User: How does this starting antibody Fv sit on its target, a PaaX-like transcriptional repressor protein with a central Cas2-like domain, from the Microgenomates group?

Target: MKVILTTLDKNLDWVMVPSRAESYRRLKMGPKADLWDEFWKEYYASSVRDGVEKLLRKGKVEMREVGGVTEVKITNKGRNEVIKLKMGELGIQKLPIWDKKWRMVFFDVDELNKTKRDQLRKWLLKLGLKRMQRSVFVYPYPLEKEIRFLREVLGVPHGVKLVTAELIENDDDLKEIFDL

Starting design: VH: EVQLQESGPSLVKPSQTLSLTCSVTGDLSKVRGVSWIRKFPGNKLEYMGYIKKSGKTFYHPSLKSRISITRDTSKNQHYLQLSSVTTEDTATYYCANRNLVYWGEGTLVTVSA VL: DIVLTQSPATLSVTPGDSVSLSCRASQSVKKFLHWYQQKSHESPRLLIKYASTLMSGIPSRFSGSGSGTDFTLSINSVETEDFGMYFCQQDLSDPYTFGGGTKLEIK

A model of the two together, with the target as the first chain:
């Protein structure tokens, strides 16, 4: 399942997958038959089909039929799973000596719906940011990569602002939280 | 509403170790570690080092070979040790919180033969 | 180490005078410059944090200004309880350092 989501996330478009029409690839001589070799050549068709159906039940992919071909595309829920995998690999890098700056993350209420705001809050808390308010989070270390990643995956290029503050007065509670 | 109080001997002989205790009372949520500062004759202040709430320390480089700052969280006490003292270590010693808002009263330590 | 140079070393004034005390840093400390008062036989008292923020309970005749390398503590109409030592202190960079102090004394 992890490999299927990662593969679909690379293309961000509809991808042909095996269905009950197993011989479809053999019958189709066009470019779509070749897409199987690009994405799935190292896997059995039954393994891909079973994984796609499991992901479909979980809402992590969506499926359509076009011209007798079954195609799948990653959903926002599936892309959130890919973010989890990639965030686990990258990790937030803490500075060995804190630069005395605070990074603040603001949600643009006009650019985000409730579902996207709730997803973003969960991700920021998982990354270790502290909630100052419902739409305001703080962290002592650089976050540019992580925020860029979240904007891209959630499809909100303008809905999240990152501010680097040179000073927050009365920040002793924050320093305690982050052991600074 | 935070109180800090230094205690320890007022006289130490050269080559011995100066040992001081800082007792912290009051609103401990406003204390995220302790700093040690000393004032020499002639009113020169020196920031000696600090200990974080986590137990991690920072020491002034000129003191690093001789200084130790420790704590006992169960007693709300912090300790300063300065080894191999000379008469140049004669000073009034203060403990304070990390952001230097709450200070102890200070204790004069004289290093003399 | 960031060196903080205070001037003048001594200021002799009459109550009612207005004064300015200077603190210059050897390299930028941004706004991470704080001012302390220490009277005889007392512990230092924080007057101004972050160059210009007056601490609660400190009289409004005290004010601070500056950023980077040049900082000023001003006392408008000095009162008799203001005499004593004044120190600047930086906490941008370890080790934290203090200025050499300015003694404010009665003329």
């Amino acid at each position: 399942m992890k490999v299927i989501l990662t593969t679909l996330d690379k293309n961000l478009d509809w991808v042909m997958v095996p269905s009950r029409a197993e011989s479809y690839r053999r019958l189709k001589m066009g470019p779509k038959a070749d897409l199987w070799d690009e994405f799935w050549k190292e896997y059995y068709a039954s393994s891909v089909r079973d994984g796609v159906e499991k992901l479909l039940r979980k809402g992590k992919v969506e499926m359509r039929e076009v011209g007798g071909v079954t195609e799948v595309k990653i959903t926002n829920k599936g892309r959130n799973e890919v973010i989890k995998l990639k965030m686990g690999e990258l990790g937030i890098q803490k500075l060995p000596i804190w630069d005395k700056k605070w990074r603040m993350v603001f949600f643009d209420v006009d650019e985000l719906n409730k579902t996207k705001r709730d997803q973003l809050r969960k991700w920021l808390l998982k990354l270790g940011l502290k909630r100052m308010q419902r739409s305001v989070f703080v962290y002592p270390y650089p976050l540019e990569k992580e925020i860029r990643f979240l904007r891209e995956v959630l499809g909100v290029p303008h809905g999240v602002k990152l501010v680097t503050a040179e000073l927050i007065e009365n920040d002793d509670d924050l320093k305690e939280i982050f052991d600074l | 509403e935070v109180q800090l109080q230094e205690s320890g001997p007022s006289l130490v002989k050269p080559s011995q170790t100066l040992s001081l205790t800082c007792s912290v009372t009051g609103d401990l949520s406003k204390v995220r570690g302790v700093s040690w500062i000393r004032k020499f004759p002639g009113n020169k202040l020196e920031y000696m080092g600090y200990i974080k709430k986590s137990g991690k320390t920072f020491y002034h480089p000129s003191l690093k070979s001789r200084i130790s700052i420790t704590r006992d969280t169960s007693k709300n006490q912090h300790y300063l040790q300065l080894s191999s003292v000379t008469t140049e270590d004669t000073a009034t010693y203060y403990c304070a919180n990390r952001n230097l808002v709450y200070w102890g009263e200070g204790t004069l330590v004289t290093v003399s033969a | 180490d960031i060196v903080l140079t205070q001037s003048p070393a001594t200021l002799s004034v009459t109550p009612g005078d207005s004064v300015s005390l200077s603190c210059r840093a050897s390299q930028s400390v941004k706004k991470f410059l704080h001012w302390y008062q220490q009277k005889s036989h007392e512990s230092p008292r924080l007057l101004i944090k972050y160059a210009s923020t007056l601490m609660s309970g400190i009289p409004s005749r005290f004010s601070g200004s500056g950023s980077g390398t040049d900082f000023t503590l001003s006392i408008n109409s000095v009162e008799t309880e203001d005499f004593g030592m004044y120190f600047c202190q930086q906490d941008l960079s370890d080790p934290y350092t203090f200025g050499g102090g300015t003694k404010l004394e009665i003329k």

Model: The structures and outcomes here are all computed, not measured. Numbering runs sequentially along each chain, without an antibody numbering scheme.

The heavy chain faces the target's acidic C-terminal end, with heavy Arg32, Lys53 and Ser54 meeting target Asp172, Glu176 and Asp179 respectively. The light chain covers target loops around Lys100 and from Glu166 to Glu169.

User: Heavy Arg32 salt-bridges target Asp172 and touches Lys175, Glu176 and Leu180, while light Phe32 and Asp91 meet target Lys100. Do heavy Arg32Asn, light Phe32Asn and light Asp91Asn weaken the interaction?

Model: Yes, the predicted interaction weakens sharply, and no reliable pose emerges. Losing a salt bridge and an aromatic surface together may be too much, but no single mutation can be blamed.

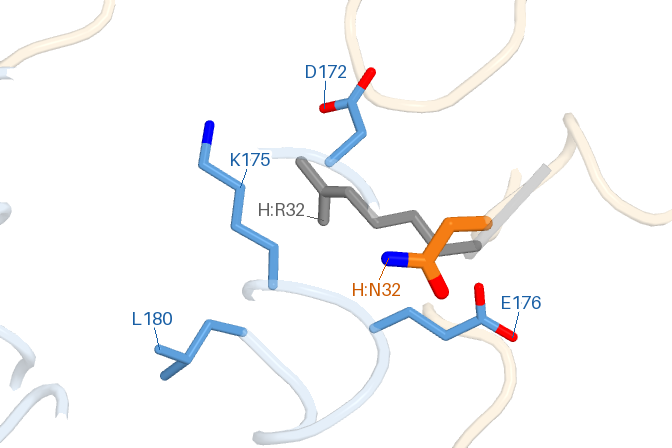
Heavy Arg32Asn, overlaid on the earlier pose near target Asp172, Lys175, Glu176 and Leu180, with the old side chain gray, the new one orange and target residues blue. Dashes in these pictures mark polar contacts in a single prediction; the text goes by what most predictions agree on, which may be fewer bonds.

User: Heavy Asn99, in CDR-H3, hydrogen-bonds to target Asp172. Does the Asn99Phe design bind less well than the incumbent?

Model: No, it is predicted to bind better and becomes the incumbent. The ring lies against target Asp172, Lys175 and Glu176, and light Lys49 gains a salt bridge to Asp172. Even charged residues have nonpolar stems, and covering these probably outweighs the lost hydrogen bond.

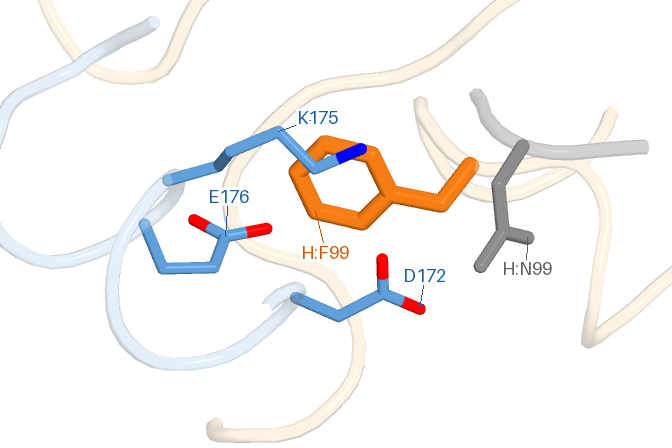
Heavy Asn99Phe with target Asp172, Lys175 and Glu176.

User: Light Tyr50, in CDR-L2, rests on target Leu167 and Asp171 and hydrogen-bonds to Asp171 and Lys175. How would you describe the impact of Tyr50His?

Model: Negligible, the prediction suggests, so the incumbent stays. Histidine keeps only the Leu167 contact, which implies that the tyrosine's hydrogen bonds are dispensable.

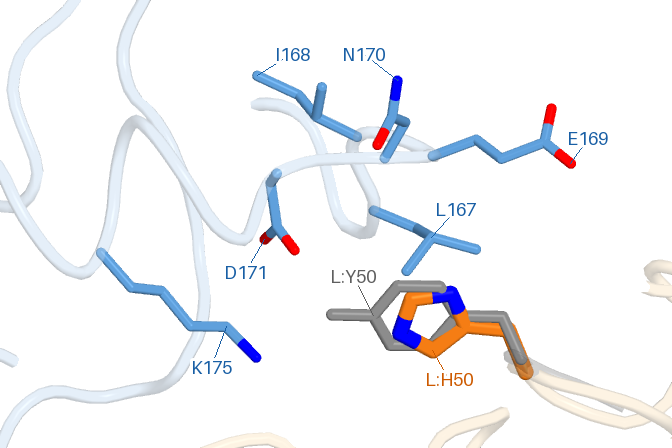
Light Tyr50His with target Leu167 through Asp171 and Lys175.

User: Heavy Ser54 hydrogen-bonds to target Asp179, and light Thr53 to target Glu169. Can a design with heavy Ser54Asn and light Thr53Lys out-bind the incumbent?

Model: No, it is predicted to fall far short. Asn54 keeps the bonds to Asp179, while Lys53 touches Glu169 without a hydrogen bond or salt bridge. Light Phe32 and Leu92 also lose some packing. These modest changes do not fully explain so large a drop.

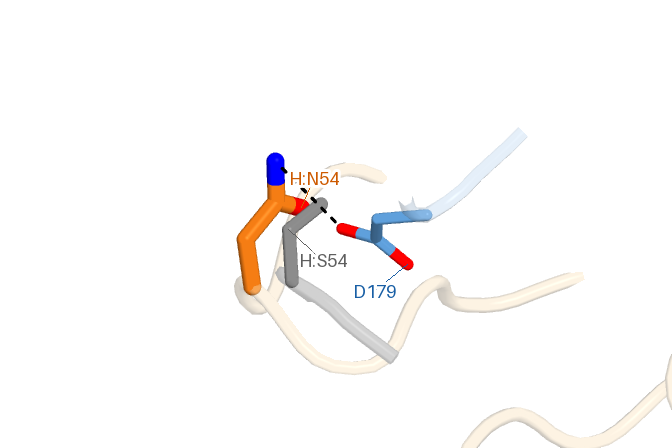
Heavy Ser54Asn with target Asp179.

User: Heavy Arg98 bonds to the backbone of target Leu180, and light Lys30 and framework Lys49 salt-bridge target Glu166 and Asp172. Do heavy Arg98Val, light Lys30His and light Lys49His weaken the interaction?

Model: Yes, severely in the prediction, which finds no trustworthy pose. Histidine is mostly neutral, so all three mutations remove positive charge, probably a poor match for this acidic surface.

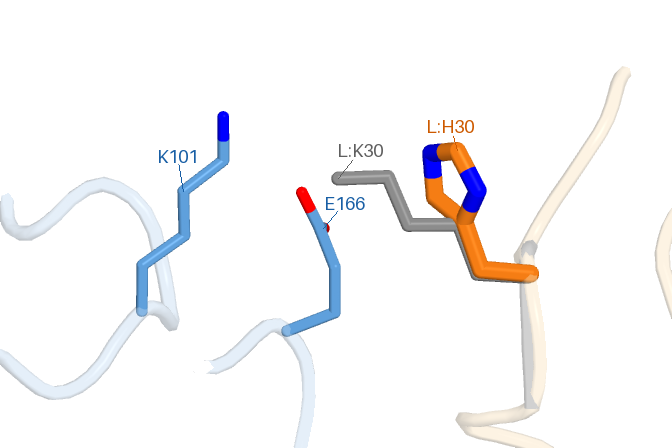
Light Lys30His, overlaid on the earlier pose near target Lys101 and Glu166.

User: Heavy Arg32 now leans on target Glu176, light Phe32 on Lys100 and Leu167, and light Tyr50 on Leu167 and Asp171. Does a design with heavy Arg32Tyr, light Phe32Tyr and light Tyr50Trp bind less well?

Model: Yes, its predicted binding is far poorer. Heavy Tyr32 touches target Asp172, Asp173 and Glu176, light Tyr32 bonds to the Lys100 and Glu166 backbones, and Trp50 meets Leu167 and Glu169. Despite these contacts, the lost charge or the bulkier ring at light 50 may be costly.

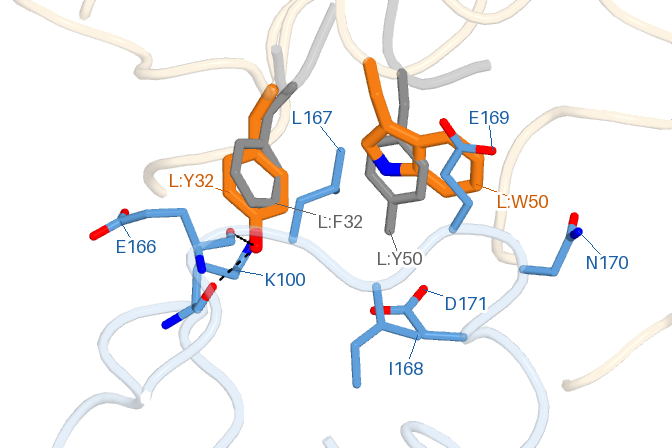
Light Tyr50Trp and Phe32Tyr with target Lys100 and Glu166 through Asp171.

User: Heavy Val101 grazes target Asp172, and light Lys30, in CDR-L1, pairs with target Glu166 close to the like-charged Lys101. What impact do heavy Val101Thr and light Lys30Arg have?

Model: A positive one, by prediction, and both pass into the new incumbent. Thr101 still makes little contact. Arg30 keeps the salt bridge, lies along Lys101 and bonds to the backbones of target Asp99, Lys100 and Glu166. Its broad guanidinium group can donate hydrogen bonds in several directions, which plausibly helps.

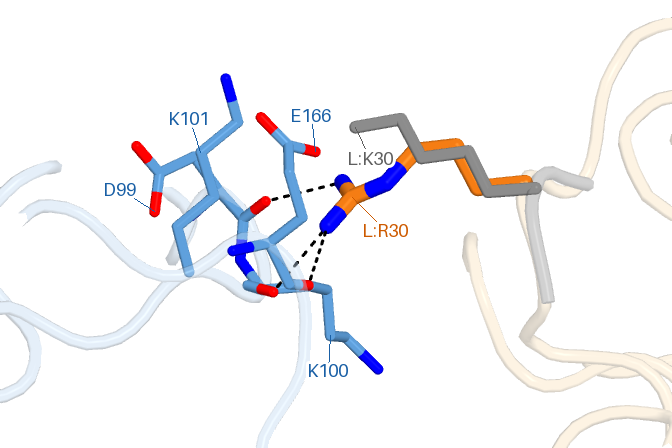
Light Lys30Arg with target Asp99, Lys100, Lys101 and Glu166.

User: Heavy Phe99 covers target Asp172, Lys175 and Glu176, and light Arg30 holds that backbone network. Can heavy Phe99Leu with light Arg30Lys out-bind the incumbent?

Model: No, it falls short in the prediction. Leu99 covers the same residues, but Lys30 keeps only the Glu166 salt bridge. The lost backbone bonds are the likelier cause, though this pair cannot establish that.

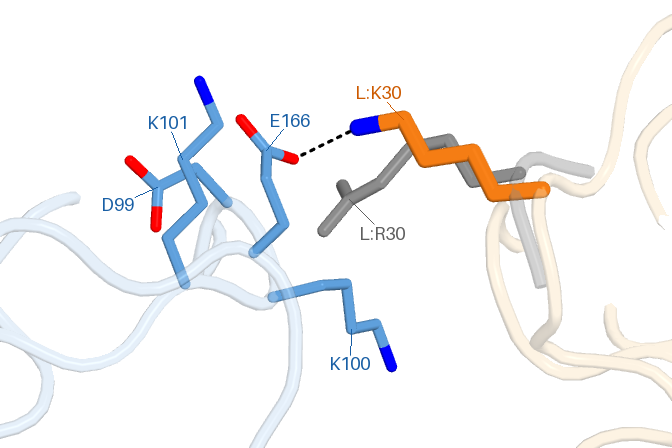
Light Arg30Lys with target Asp99, Lys100, Lys101 and Glu166.

User: Light Phe32 sits against target Lys100 and Leu167, and light Thr53 bonds to target Glu169. Do light Phe32Tyr and Thr53His weaken the interaction?

Model: No, the modelled interaction is essentially unaffected, and neither mutation is kept. Tyr32 preserves the packing and adds a bond to the Lys100 backbone, while His53 still bonds to Glu169. Each apparently does its predecessor's job.

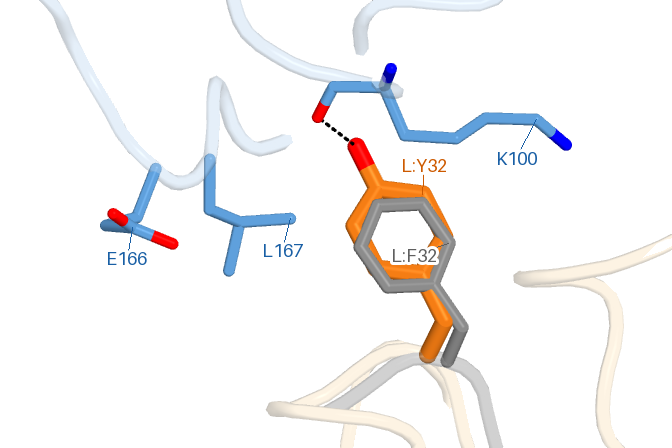
Light Phe32Tyr with target Lys100, Glu166 and Leu167.

User: Heavy Gly33, in CDR-H1, hardly reaches target Glu176, and light Asp91 bonds to target Lys100 through its own backbone. Does a design with heavy Gly33Phe and light Asp91Asn bind less well?

Model: Yes, it is expected to bind less well. Phe33 gains no real contact, Asn91 keeps the backbone bond, and heavy Arg32 and Lys53 lose contacts with Glu176. The ring may disturb its neighbors, or the charge of Asp91 may matter near Lys100.

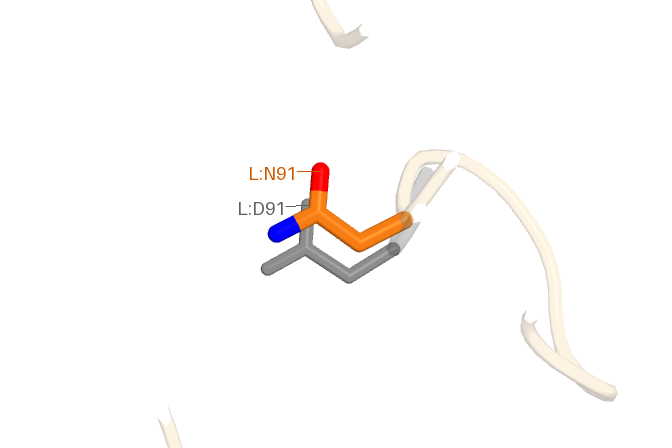
Close-up of light Asp91Asn, with no target residue near enough to draw.

User: Light Arg30 still engages target Asp99, Lys100, Lys101 and Glu166. What is the impact of Arg30Lys alone?

Model: Negative, according to the prediction. The charge and the Glu166 salt bridge remain, but the backbone bonds and the packing against Lys101 go. This isolates arginine's advantage, which probably lies in those extra contacts. It could also account for the loss seen alongside heavy Phe99Leu.

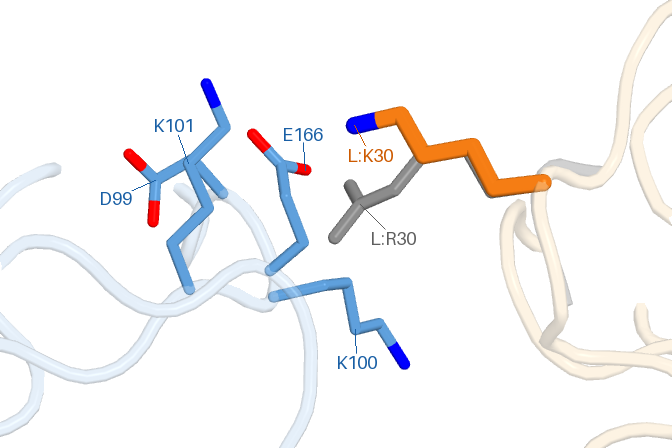
Light Arg30Lys alone, with target Asp99, Lys100, Lys101 and Glu166.

User: Heavy Gly33 only skims target Glu176. In CDR-H2, heavy Lys53 bonds to the Glu176 backbone, and both it and Ser54 bond to target Asp179. Can heavy Gly33Arg, Lys53Leu and Ser54Ala together out-bind the incumbent?

Model: Yes, they are predicted to, and all three carry forward. Arg33 salt-bridges Glu176 and Asp179 and bonds to the backbones of target Lys175 and Leu180. Leu53 nestles against Asp179, and both it and Ala54 keep their main-chain bonds to that residue. Arginine suits this cluster of carboxylates and carbonyls, but the credit belongs to the set.

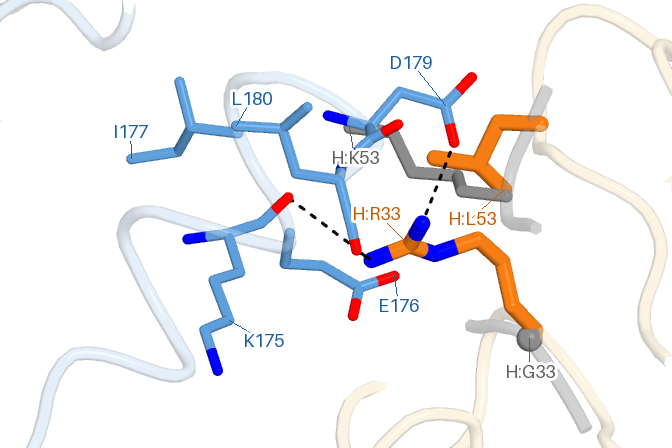
Heavy Gly33Arg and Lys53Leu with target Lys175, Glu176, Ile177, Asp179 and Leu180.

User: Light Leu92, in CDR-L3, lies against target Lys100. Does Leu92Ile weaken the interaction?

Model: No, the predicted interaction is about the same, so leucine stays. Isoleucine also touches Lys100, suggesting that either aliphatic shape suits the lysine's stem.

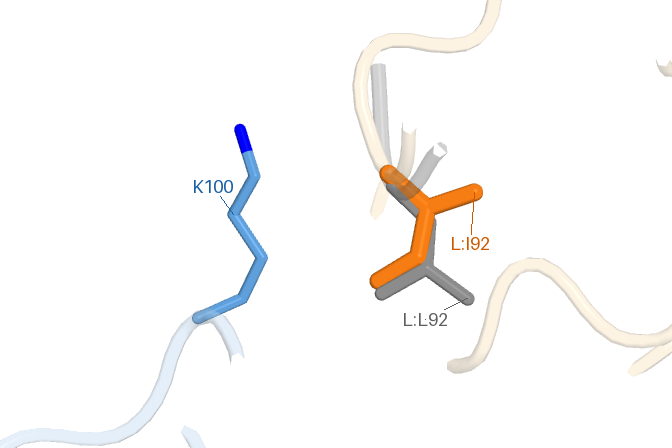
Light Leu92Ile with target Lys100.

User: Heavy Lys52 bonds to the backbone of target Asp179, light Arg30 grips the Lys100 loop and Glu166, and light Phe32 meets Lys100 and Leu167. Does a design with heavy Lys52Thr, light Arg30His and light Phe32Leu bind less well?

Model: Yes, far less well by prediction. Thr52 scarcely reaches Asp179, while His30 and Leu32 touch only Leu167. Shorter side chains appear to loosen both ends of the interface at once.

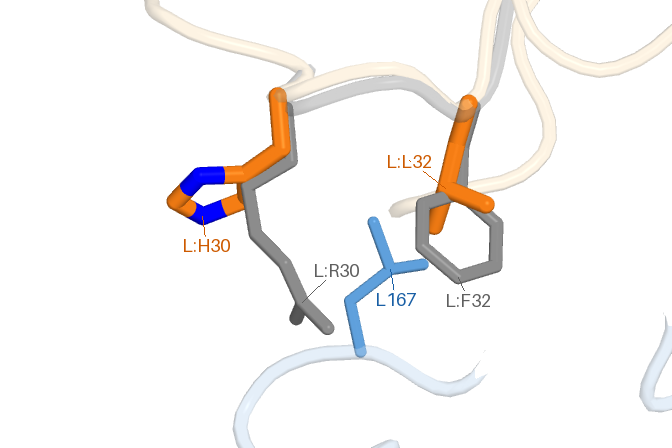
Light Arg30His and Phe32Leu near target Leu167, with the earlier binder overlaid on the new pose.

User: Heavy Arg33 bridges target Glu176 and Asp179, and light Arg30 ties Glu166 to the Lys100 loop. How would you describe the impact of heavy Arg33Gly with light Arg30Lys?

Model: Negative, the prediction indicates. Gly33 gives up the salt bridges, and Lys30 again retains only its pairing with Glu166. Since Arg30Lys is unfavorable alone, this does not reveal how much Arg33 contributes.

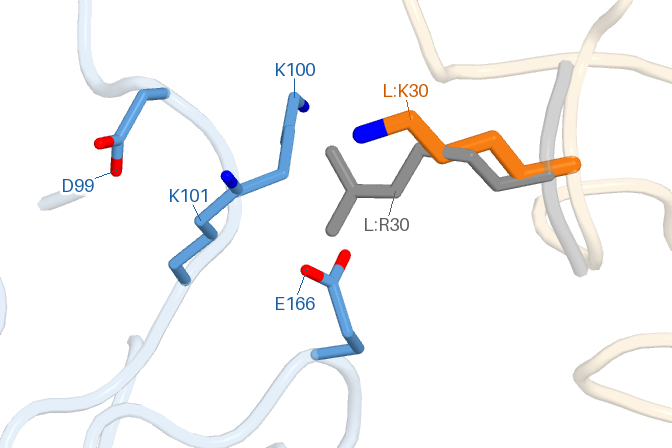
Light Arg30Lys with target Asp99, Lys100, Lys101 and Glu166.

User: Heavy Phe99 rests on target Asp172, Lys175 and Glu176, light Tyr50 on Leu167 and Asp171, and light Leu92 on Lys100. Can heavy Phe99Trp, light Tyr50Glu and light Leu92Phe out-bind the incumbent?

Model: No, the design falls far short in the prediction. Trp99 shifts to Lys175 and Leu180, Glu50 puts negative charge beside Asp171, and Phe92 nearly loses Lys100. Repulsion and poorly fitting rings may both contribute.

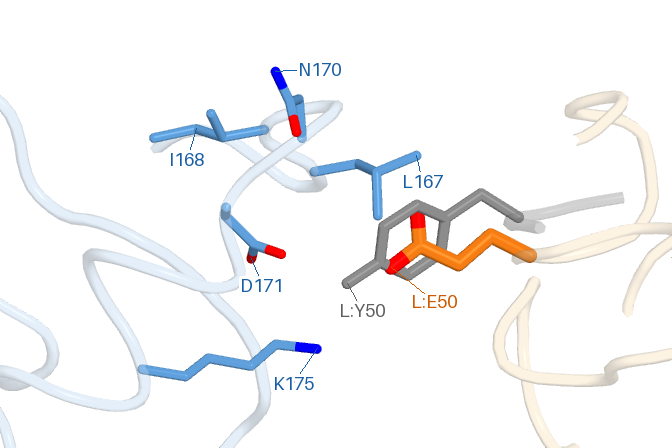
Light Tyr50Glu with target Leu167, Ile168, Asn170, Asp171 and Lys175.

User: Which design comes out best overall?

Model: The one carrying heavy Gly33Arg, Lys53Leu, Ser54Ala, Asn99Phe and Val101Thr with light Lys30Arg. It has a confidently modelled interface and is predicted to bind far better than the start.

Final design: VH: EVQLQESGPSLVKPSQTLSLTCSVTGDLSKVRRVSWIRKFPGNKLEYMGYIKLAGKTFYHPSLKSRISITRDTSKNQHYLQLSSVTTEDTATYYCANRFLTYWGEGTLVTVSA VL: DIVLTQSPATLSVTPGDSVSLSCRASQSVRKFLHWYQQKSHESPRLLIKYASTLMSGIPSRFSGSGSGTDFTLSINSVETEDFGMYFCQQDLSDPYTFGGGTKLEIK

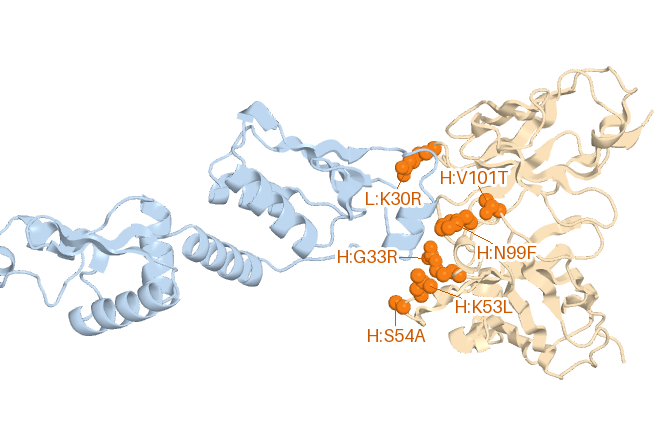
The whole final complex, with the target pale blue, the binder pale orange and side chains that differ from the start as orange spheres.

User: What does this target want from a binder?

Model: The predictions favor positive side chains that reach both carboxylates and backbone carbonyls. The clearest case is arginine at light 30, between target Glu166 and the Lys100 loop, where lysine does less well. Heavy Arg33 plays a similar role at Glu176 and Asp179, though its benefit is never isolated. Heavy Arg32, Lys52 and Arg98 and light Lys49 complete the basic surface.

They also favor phenylalanine over asparagine at heavy 99, against the target's helix. Near target Lys100, they accept phenylalanine or tyrosine at light 32 and leucine or isoleucine at light 92. Tyrosine or histidine serves at light 50, and a hydrogen-bond partner for Glu169 seems to suit light 53.

On the evidence of combined mutations, the predictions argue against stripping positive charge from the acidic patch, placing an acid beside Asp171, or crowding several bulkier rings into the interface.